# Minibinder variants against a LuxR C-terminal-related transcriptional regulator from Romboutsia sedimentorum

Target sequence: MGILIVSDSFIVRDALYYMFNKKYGMETKILASNFLDLEKNLKKIEISKVNCMILDIEKENMKYIEFMKDDICENKIVVLDLHRSKEVCATSIKQGVDGYILNIAEKEEFMDKVNSIIEKGKKFYDIDLLQNILQDEYVECETLTNRENEILEEVGKGYSNKEIAKHLYITEYTVKKHISSILLKLNLRSRKNIIIYFKEKYSEKCANL

Starting binder: SLEDEMSELLESFLRKIKAWMSGGRGEEERAELKAQLEVLLPKMREVERLQREEKRRRKSGDHHHHHQ

Here is the predicted structure of the unmutated complex.
């Protein structure tokens, strides 16, 4: 039986380690890691013996929600979103995590939420951000328009703006505008990053067909 | 129990909003989700409030001294 705490903040990691070790340490192994070390050491950490993972998530590392969900059969996943990101909230819902918590300012309330997830198998979500998600018709950071998806695919195949414009019957100026929108929505800095993003995101689907 | 009812409503809501996000994001389904959230929010806040009151009573030793 084990609890794994993952945070790139040493303050958050150490505080959570202390709290859970004090409460559970007699009967439960408490582990703490940053995300880079977690990736490197997955085999050394017997993930099948971890009952609960507590992930301190930001927009930049929310890929780890999906990553840990795919590698774990029966473990509970609790996401801490201390920066109140709609993107982290939406991803947590899509991946079906067991807990989604926006702050840890009230120690006893936080521990009660996590205890309910571990011991009673209940889900807990702070739902404050869900109203904002429902008011918006789309999640801008993860949702590309149909045209933007077409352009993303063409860029991923290595076509120039001129070739894309010809293929899609639009101007090069319009292609550049869509690429700029794609960069903003995917939080990418350049066209080269779109190619890398496309290969990473769709490589499994594009292999040998 | 209120906690059990709230938990069941939350899990049902989470399944539905996940499906809505993954599908066509239809306006009719969005309106249903908004209505469900309006019911769920006050229930969750009431559960949290009752839990805080119960903890205060246990810590103060007042749990059984209040008139019924």
């Amino acid at each position: 039986m084990g609890i794994l705490i993952v945070s790139d903040s040493f303050i958050v990691r150490d505080a959570l380690y202390y709290m859970f070790n004090k409460k559970y340490g007699m009967e439960t192994k408490i582990l703490a890691s940053n995300f880079l070390d977690l990736e490197k050491n997955l085999k050394k950490i017997e993930i099948s013996k971890v009952n609960c993972m507590i992930l301190d998530i930001e927009k930049e590392n929310m890929k780890y929600i999906e990553f840990m969900k795919d590698d774990i059969c029966e473990n509970k996943i609790v996401v801490l979103d201390l920066h109140r990101s709609k993107e982290v909230c939406a991803t947590s819902i899509k991946q079906g995590v067991d807990g989604y918590i926006l702050n840890i300012a009230e120690k006893e309330e936080f521990m009660d939420k996590v205890n309910s997830i571990i011991e009673k198998g209940k889900k807990f979500y702070d739902i404050d951000l869900l109203q904002n998600i429902l008011q918006d018709e789309y999640v801008e950071c993860e949702t590309l328009t149909n045209r933007e998806n077409e352009i993303l695919e063409e860029v991923g195949k290595g076509y120039s703006n001129k070739e894309i414009a010809k293929h899609l019957y639009i101007t090069e100026y319009t292609v550049k505008k869509h690429i700029s929108s794609i960069l903003l929505k995917l939080n990418l800095r350049s066209r080269k990053n779109i190619i890398i993003y496309f290969k990473e995101k769709y490589s499994e689907k594009c292999a040998n067909l | 129990s209120l906690e059990d009812e709230m938990s069941e409503l939350l899990e049902s809501f989470l399944r539905k909003i996940k499906a809505w996000m993954s599908g066509g994001r239809g306006e009719e389904e969005r309106a249903e989700l908004k209505a469900q959230l309006e019911v769920l929010l006050p229930k969750m806040r009431e559960v949290e409030r009752l839990q805080r009151e119960e903890k205060r009573r246990r810590k103060s030793g007042d749990h059984h001294h209040h008139h019924q």

Nothing was measured at the bench, and all structures and effects on binding below are model predictions.

## Q51N + H64P

Q51 and H64, both in the binder's second helix, had no steady contact with the target. Variant Q51N + H64P was annotated as affinity-preserving in the prediction. Neither new residue reached the target, which probably explained the tie. The starting design remained the parent, the best design so far and the base for the next swaps.

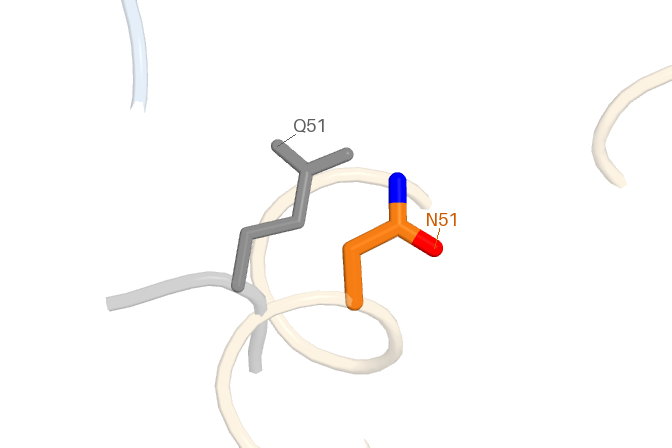
Q51N, with the old side chain in gray and the new in orange; no target residue, blue in these close-ups, is near enough to be drawn. The close-ups each come from a single predicted structure, whose polar contacts are dashed; the text follows the consensus of the predictions, so the two can differ.

## S7R + R45E + K59Y

S7, in the binder's first helix, grazed target K122, while R45 and K59 in the second formed salt bridges with target D128 and E108. The variant's predicted affinity, set against the parent, came out behind. R7 packed on K122, but both bridges vanished and binder L10 left target F124. Removing positive charge opposite acidic residues may have contributed, as may placing arginine beside lysine.

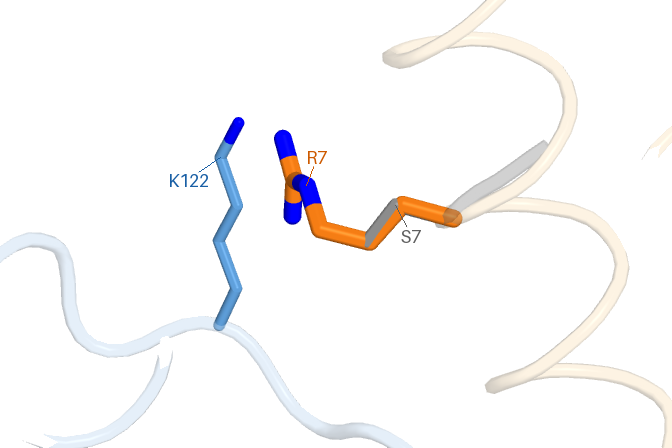
S7R beside target K122.

## E27Y + K55A

In the second helix, E27 had no steady partner and K55 formed a salt bridge with target D112. Model output for the pair showed unaltered binding. Y27 reached target I196 and E200, while A55 gave up the bridge and binder L37 and L40 left target I127. Gains and losses may have cancelled.

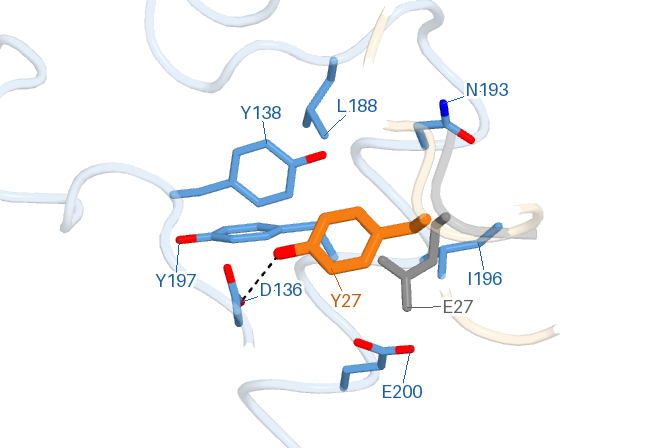
E27Y with nearby target residues, including Y138, I196 and E200.

## L14A + M21L + R30L

In the first helix, L14 lay against target Y125, and M21 against A90, I93 and K94. R30, in the second, packed on target L134 and hydrogen-bonded to its backbone. The variant was logged with worsened predicted affinity. A14 still touched Y125, but L21 lost I93, and L30 could not supply the hydrogen bond. Thinner packing and the missing bond were both plausible causes.

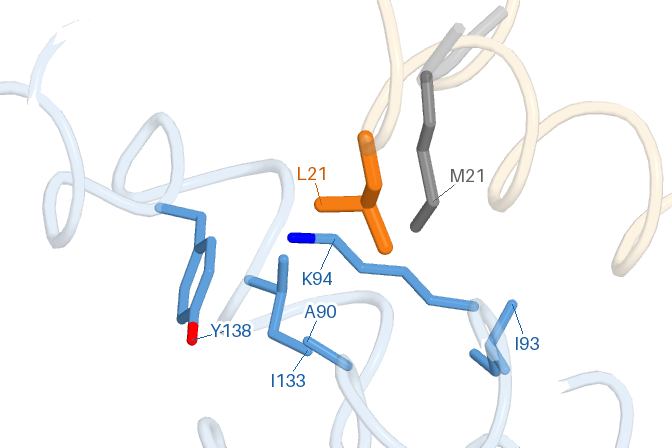
M21L near target A90, I93, K94, I133 and Y138.

## E11N + K18R

In the first helix, E11 packed on target K123, and K18 lay against target K94 with a hydrogen bond to its backbone. The variant was annotated as affinity-preserving by the model. N11 only brushed K123, and R18 lost the bond but packed on both I93 and K94. Neither original contact appeared essential.

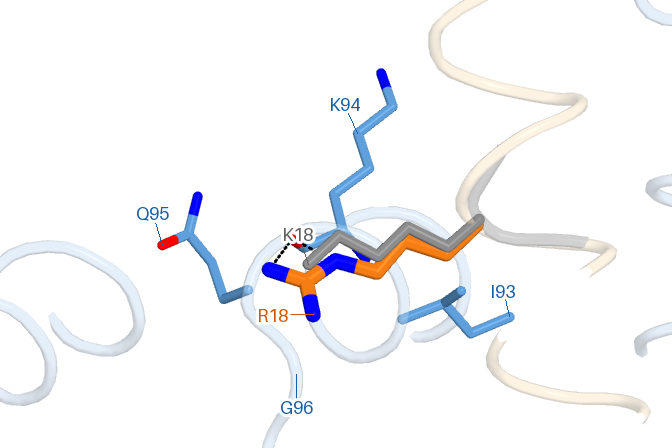
K18R beside target I93, K94, Q95 and G96.

## L14E + R52K

Binder L14 packed on target Y125, and R52 formed a salt bridge with target E109. Computed affinity came out far behind the parent's. The model found no reliable pose, so new contacts could not be read. Since R52K conserved the charge, the likelier culprit was a carboxylate placed in a hydrophobic contact.

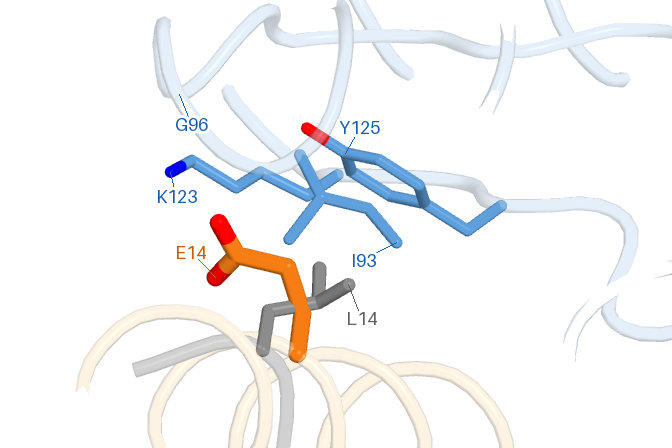
L14E with target I93, G96, K123 and Y125.

## L14W + R25K

L14 rested on target Y125, while R25, in the loop between the binder's helices, sat near the like charge of target K94. Model output showed severely impaired binding. The pose shifted, with W14 on target I93 instead of Y125 and K25 skimming target L184. Binder L10 lost F124, I17 lost L134, and K18 lost its backbone bond. The indole was probably too bulky for leucine's place.

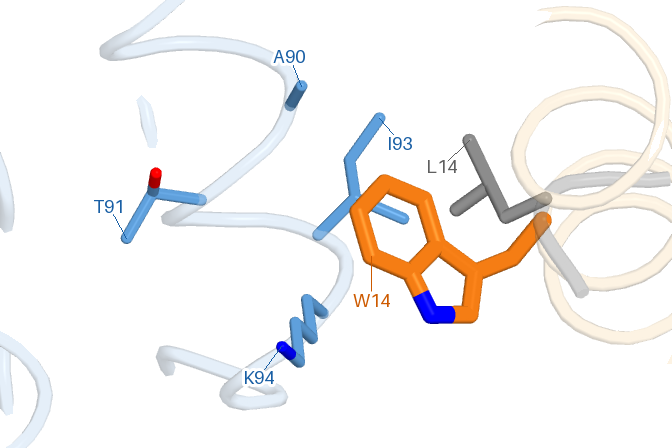
L14W near target A90, T91, I93 and K94.

## E3V + K55R

E3, near the binder's N-terminus, grazed target K122, and K55 paired with target D112. The variant was logged with predicted affinity maintained. V3 had no steady contact. R55 kept the salt bridge and added packing on target E108 and E109, but binder L40, L41 and R52 lost packing, perhaps offsetting it.

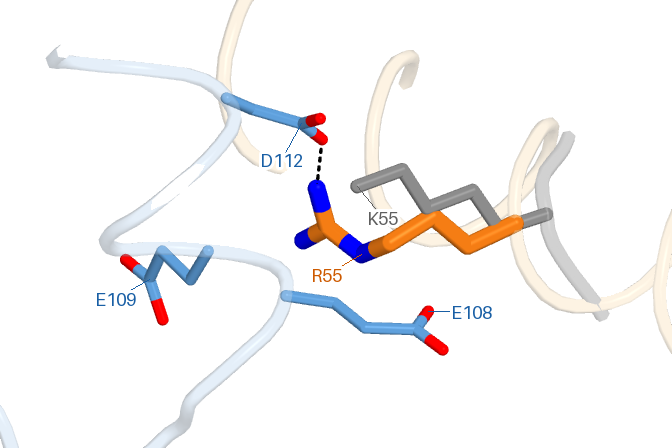
K55R facing target E108, E109 and D112.

## K55Y + K59N

These second-helix lysines formed salt bridges with target D112 and E108, respectively. The variant was annotated as affinity-preserving in the model. Y55 packed on E108 and N59 had no steady partner. Both bridges were gone, suggesting that these charge pairs at the end of the interface contributed little.

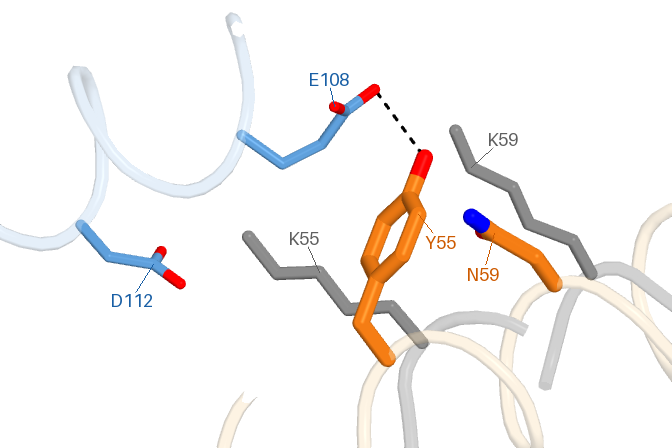
K55Y and K59N with target E108 and D112.

## M21S + R30Y

Binder M21 covered target A90, I93 and K94, and R30 bonded to the backbone of target L134. Predicted affinity came out far behind the parent's. S21 barely reached K94, and Y30 lay on target V139. Binder L10 and F13 lost their packing and K18 its hydrogen bond. Serine likely left the hydrophobic patch uncovered, though its effect could not be separated from that of R30Y.

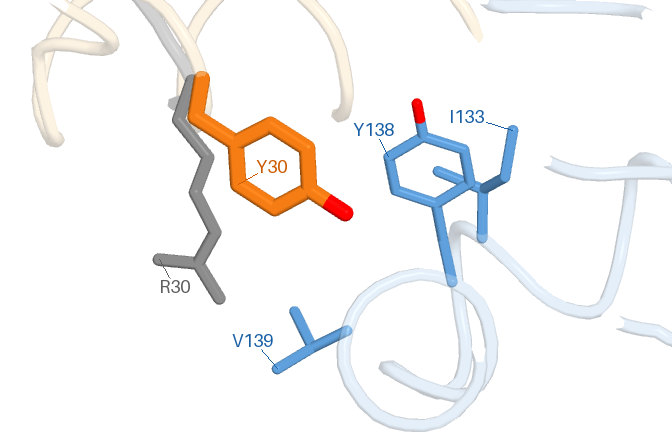
R30Y near target I133, Y138 and V139.

## L14E + L40I

L14 packed on target Y125, and L40, in the second helix, on target I127. Model output showed greatly impaired binding, again without a trustworthy pose. L14E had now given this result alongside different conservative swaps, strengthening the inference that the site did not tolerate a negative charge.

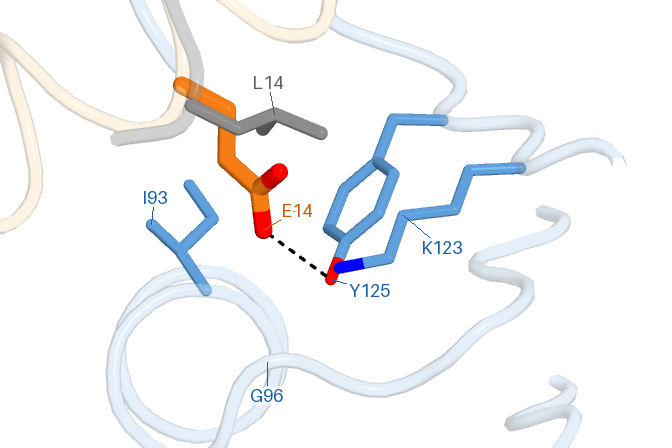
L14E among target I93, G96, K123 and Y125.

## L10M + L14Y + E27W

Binder L10 and L14 packed on target F124 and Y125, respectively, and E27 had no steady partner. The variant was logged with worsened computed affinity. Y14 bonded to the Y125 backbone and packed on Y125, I127 and L130, while W27 reached target L188, I196 and Y197. However, M10 only grazed I127, and binder K18 lost its backbone bond. The added aromatic contacts may have come at the cost of the first helix's fit.

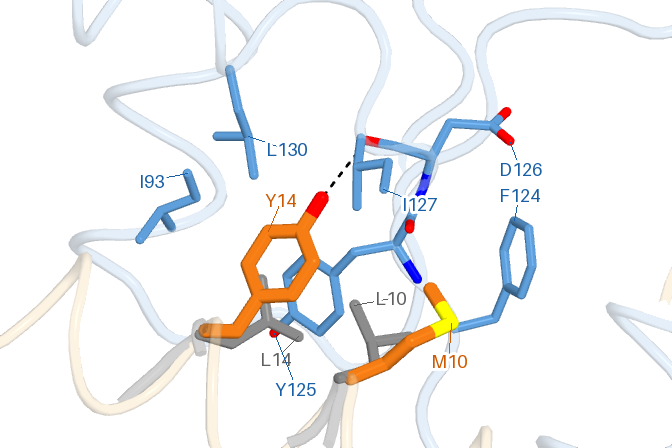
L14Y and L10M near target I93, F124, Y125, I127 and L130.

## M6R + Q51N + Q68H

M6 in the first helix, Q51 in the second and Q68 at the binder's tail all lacked steady target contacts. The variant was annotated as affinity-enhancing in the prediction and became the parent. R6 packed on target F124 and hydrogen-bonded to the Y125 backbone, while N51 and H68 stayed free. Binder L14 also gained target I93, and R25 gained E137. Arginine's long stem and hydrogen-bonding tip made M6R the likeliest contributor, although it was not tested alone.

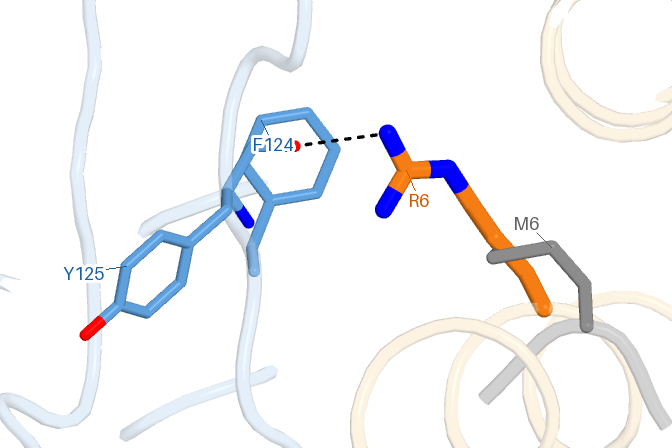
M6R beside target F124 and Y125.

## R25D + E27F + R30L

In the new parent, R25 formed a salt bridge with target E137, E27 packed on target Y138, and R30 touched Y138 and bonded to the L134 backbone. Predicted affinity, set against this parent, came out behind. In a shifted pose, F27 spread over target Y138, C141, L184 and K185, and L30 packed on L134, E137 and Y138. D25 had no steady contact, and binder R6 lost its backbone bond. The extra packing apparently did not repay the lost polar interactions.

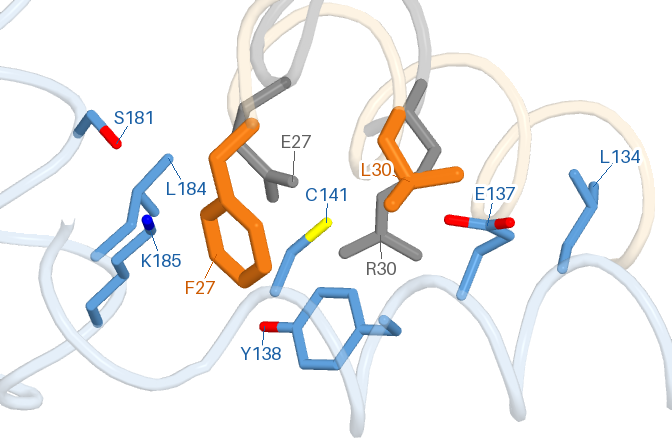
R30L and E27F near target L134, E137, Y138, C141, L184 and K185.

## L10M + K55R

Binder L10 packed on target F124 and Y125, and K55 paired with target D112. Model output showed improved binding, and the variant became the parent. The pose shifted, leaving M10 on Y125 and R55 on E108 and E109 with the D112 bridge intact. Binder R6 moved its backbone bond from Y125 to K123, L14 gained K123, and W20 gained target I133. Each swap had appeared earlier in a variant that brought no gain, so the benefit probably depended on the combination or on the changed parent.

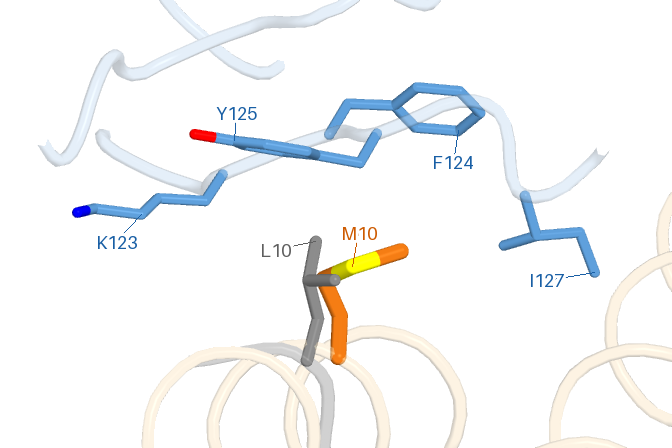
L10M near target K123, F124, Y125 and I127.

## R30Y + L37Y

In this parent's second helix, R30 only skimmed target V139, and L37 packed on target L134. The variant was logged with worsened predicted affinity. The pose moved, putting Y30 on target L134, Q135 and Y138, and Y37 on I127, L130 and Q131. Binder R6 lost its bond to K123, W20 lost I133, and L41 lost L130. The rings may have displaced the binder. R30 had no backbone bond to lose here, so that bond could not explain every setback involving this position.

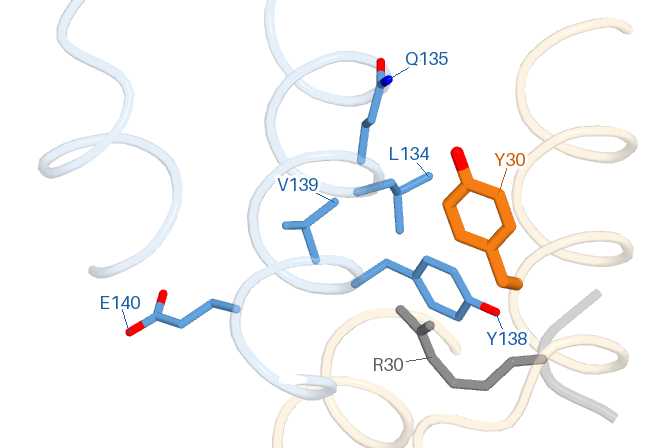
R30Y with target L134, Q135, Y138, V139 and E140.

## K18R + L37A

Binder K18 bonded to the backbone of target K94, and L37 lay on target L134. The model annotated the variant as affinity-preserving. R18 bonded to the I93 backbone instead, though it approached the like charge of target K123, and A37 still touched L134. Binder E3 gained a salt bridge with target K120. The contacts seemed to have been rearranged without net benefit, and the parent stood.

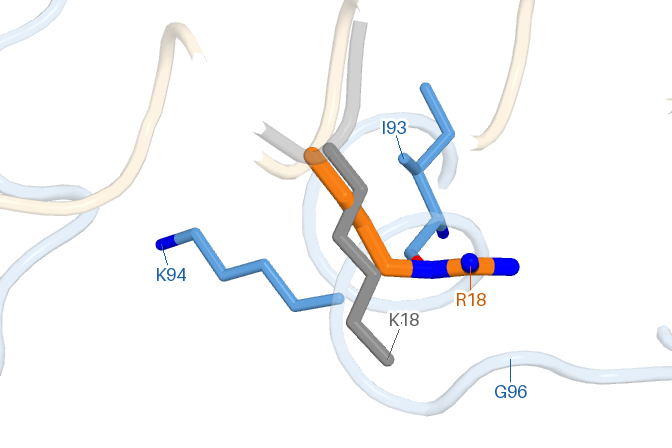
K18R near target I93, K94 and G96.

## S7A + L41R

S7 in the first helix packed on target K122, and L41 in the second on target L130 and Q131. Predicted affinity came out ahead of the parent's, and both swaps were kept. A7 stayed on K122 and R41 packed on target I127. As the pose shifted, binder R6 gained a hydrogen bond to target S116, R30 recovered its bond to the L134 backbone, and L33 packed on L134, while W20, L37 and R45 lost some packing. Alanine's helix preference or the reseating may have helped, but the contacts did not single out either swap.

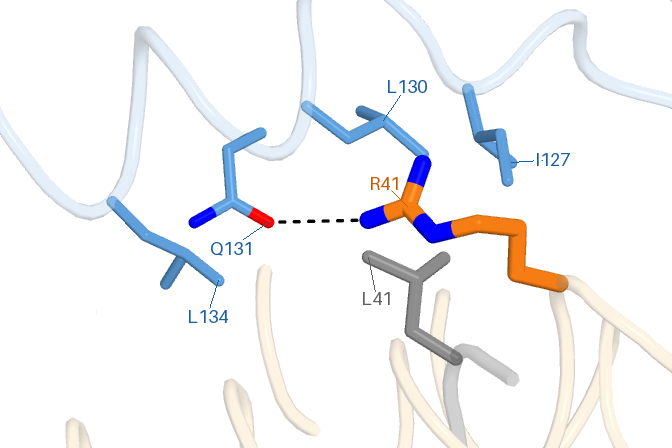
L41R near target I127, L130, Q131 and L134.

## The final design

The best design carried M6R + S7A + L10M + L41R + Q51N + K55R + Q68H. It was predicted to bind far better than the start, with a confidently modelled interface.

Final sequence: SLEDERAELMESFLRKIKAWMSGGRGEEERAELKAQLEVLRPKMREVERLNREERRRRKSGDHHHHHH

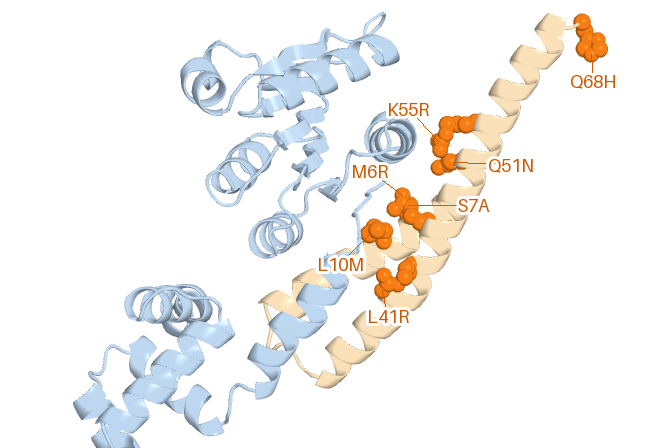
The final complex, with the target pale blue, the binder pale orange and side chains that differ from the start as orange spheres.

## What the target wants from a binder

The predictions favored a hydrophobic face on the first helix, with binder M10 and L14 on target Y125, F13 on L130, I17 on I93 and L134, W20 on L134, and M21 on A90 and I93. From the second helix, L33, L37 and M44 covered target L134, L130, I127 and F124. Position 14 appeared to need a medium-sized aliphatic side chain, since every variant with alanine, glutamate, tyrosine or tryptophan there fell behind. Methionine was preferred at 21, though its replacements always came with other swaps.

Around this core, the predictions favored long basic side chains: binder R6 bonding to target S116 and K123 while packing on F124, lysine or arginine at 18 by K94, R25 pairing with E137, and R30 bonding to the L134 backbone. Binder R52 and R55 matched the acidic patch at target E109 and D112, although positions 55 and 59 tolerated losing their charge. Alanine at 7 and arginine at 41 were favored as a pair.

The changes to avoid, on these predictions, were an acid or a bulky ring at 14, a small polar residue at 21, and leucine or tyrosine in place of R30. Variants with aromatics at 27, 30 or 37 gained contacts, but none improved predicted binding.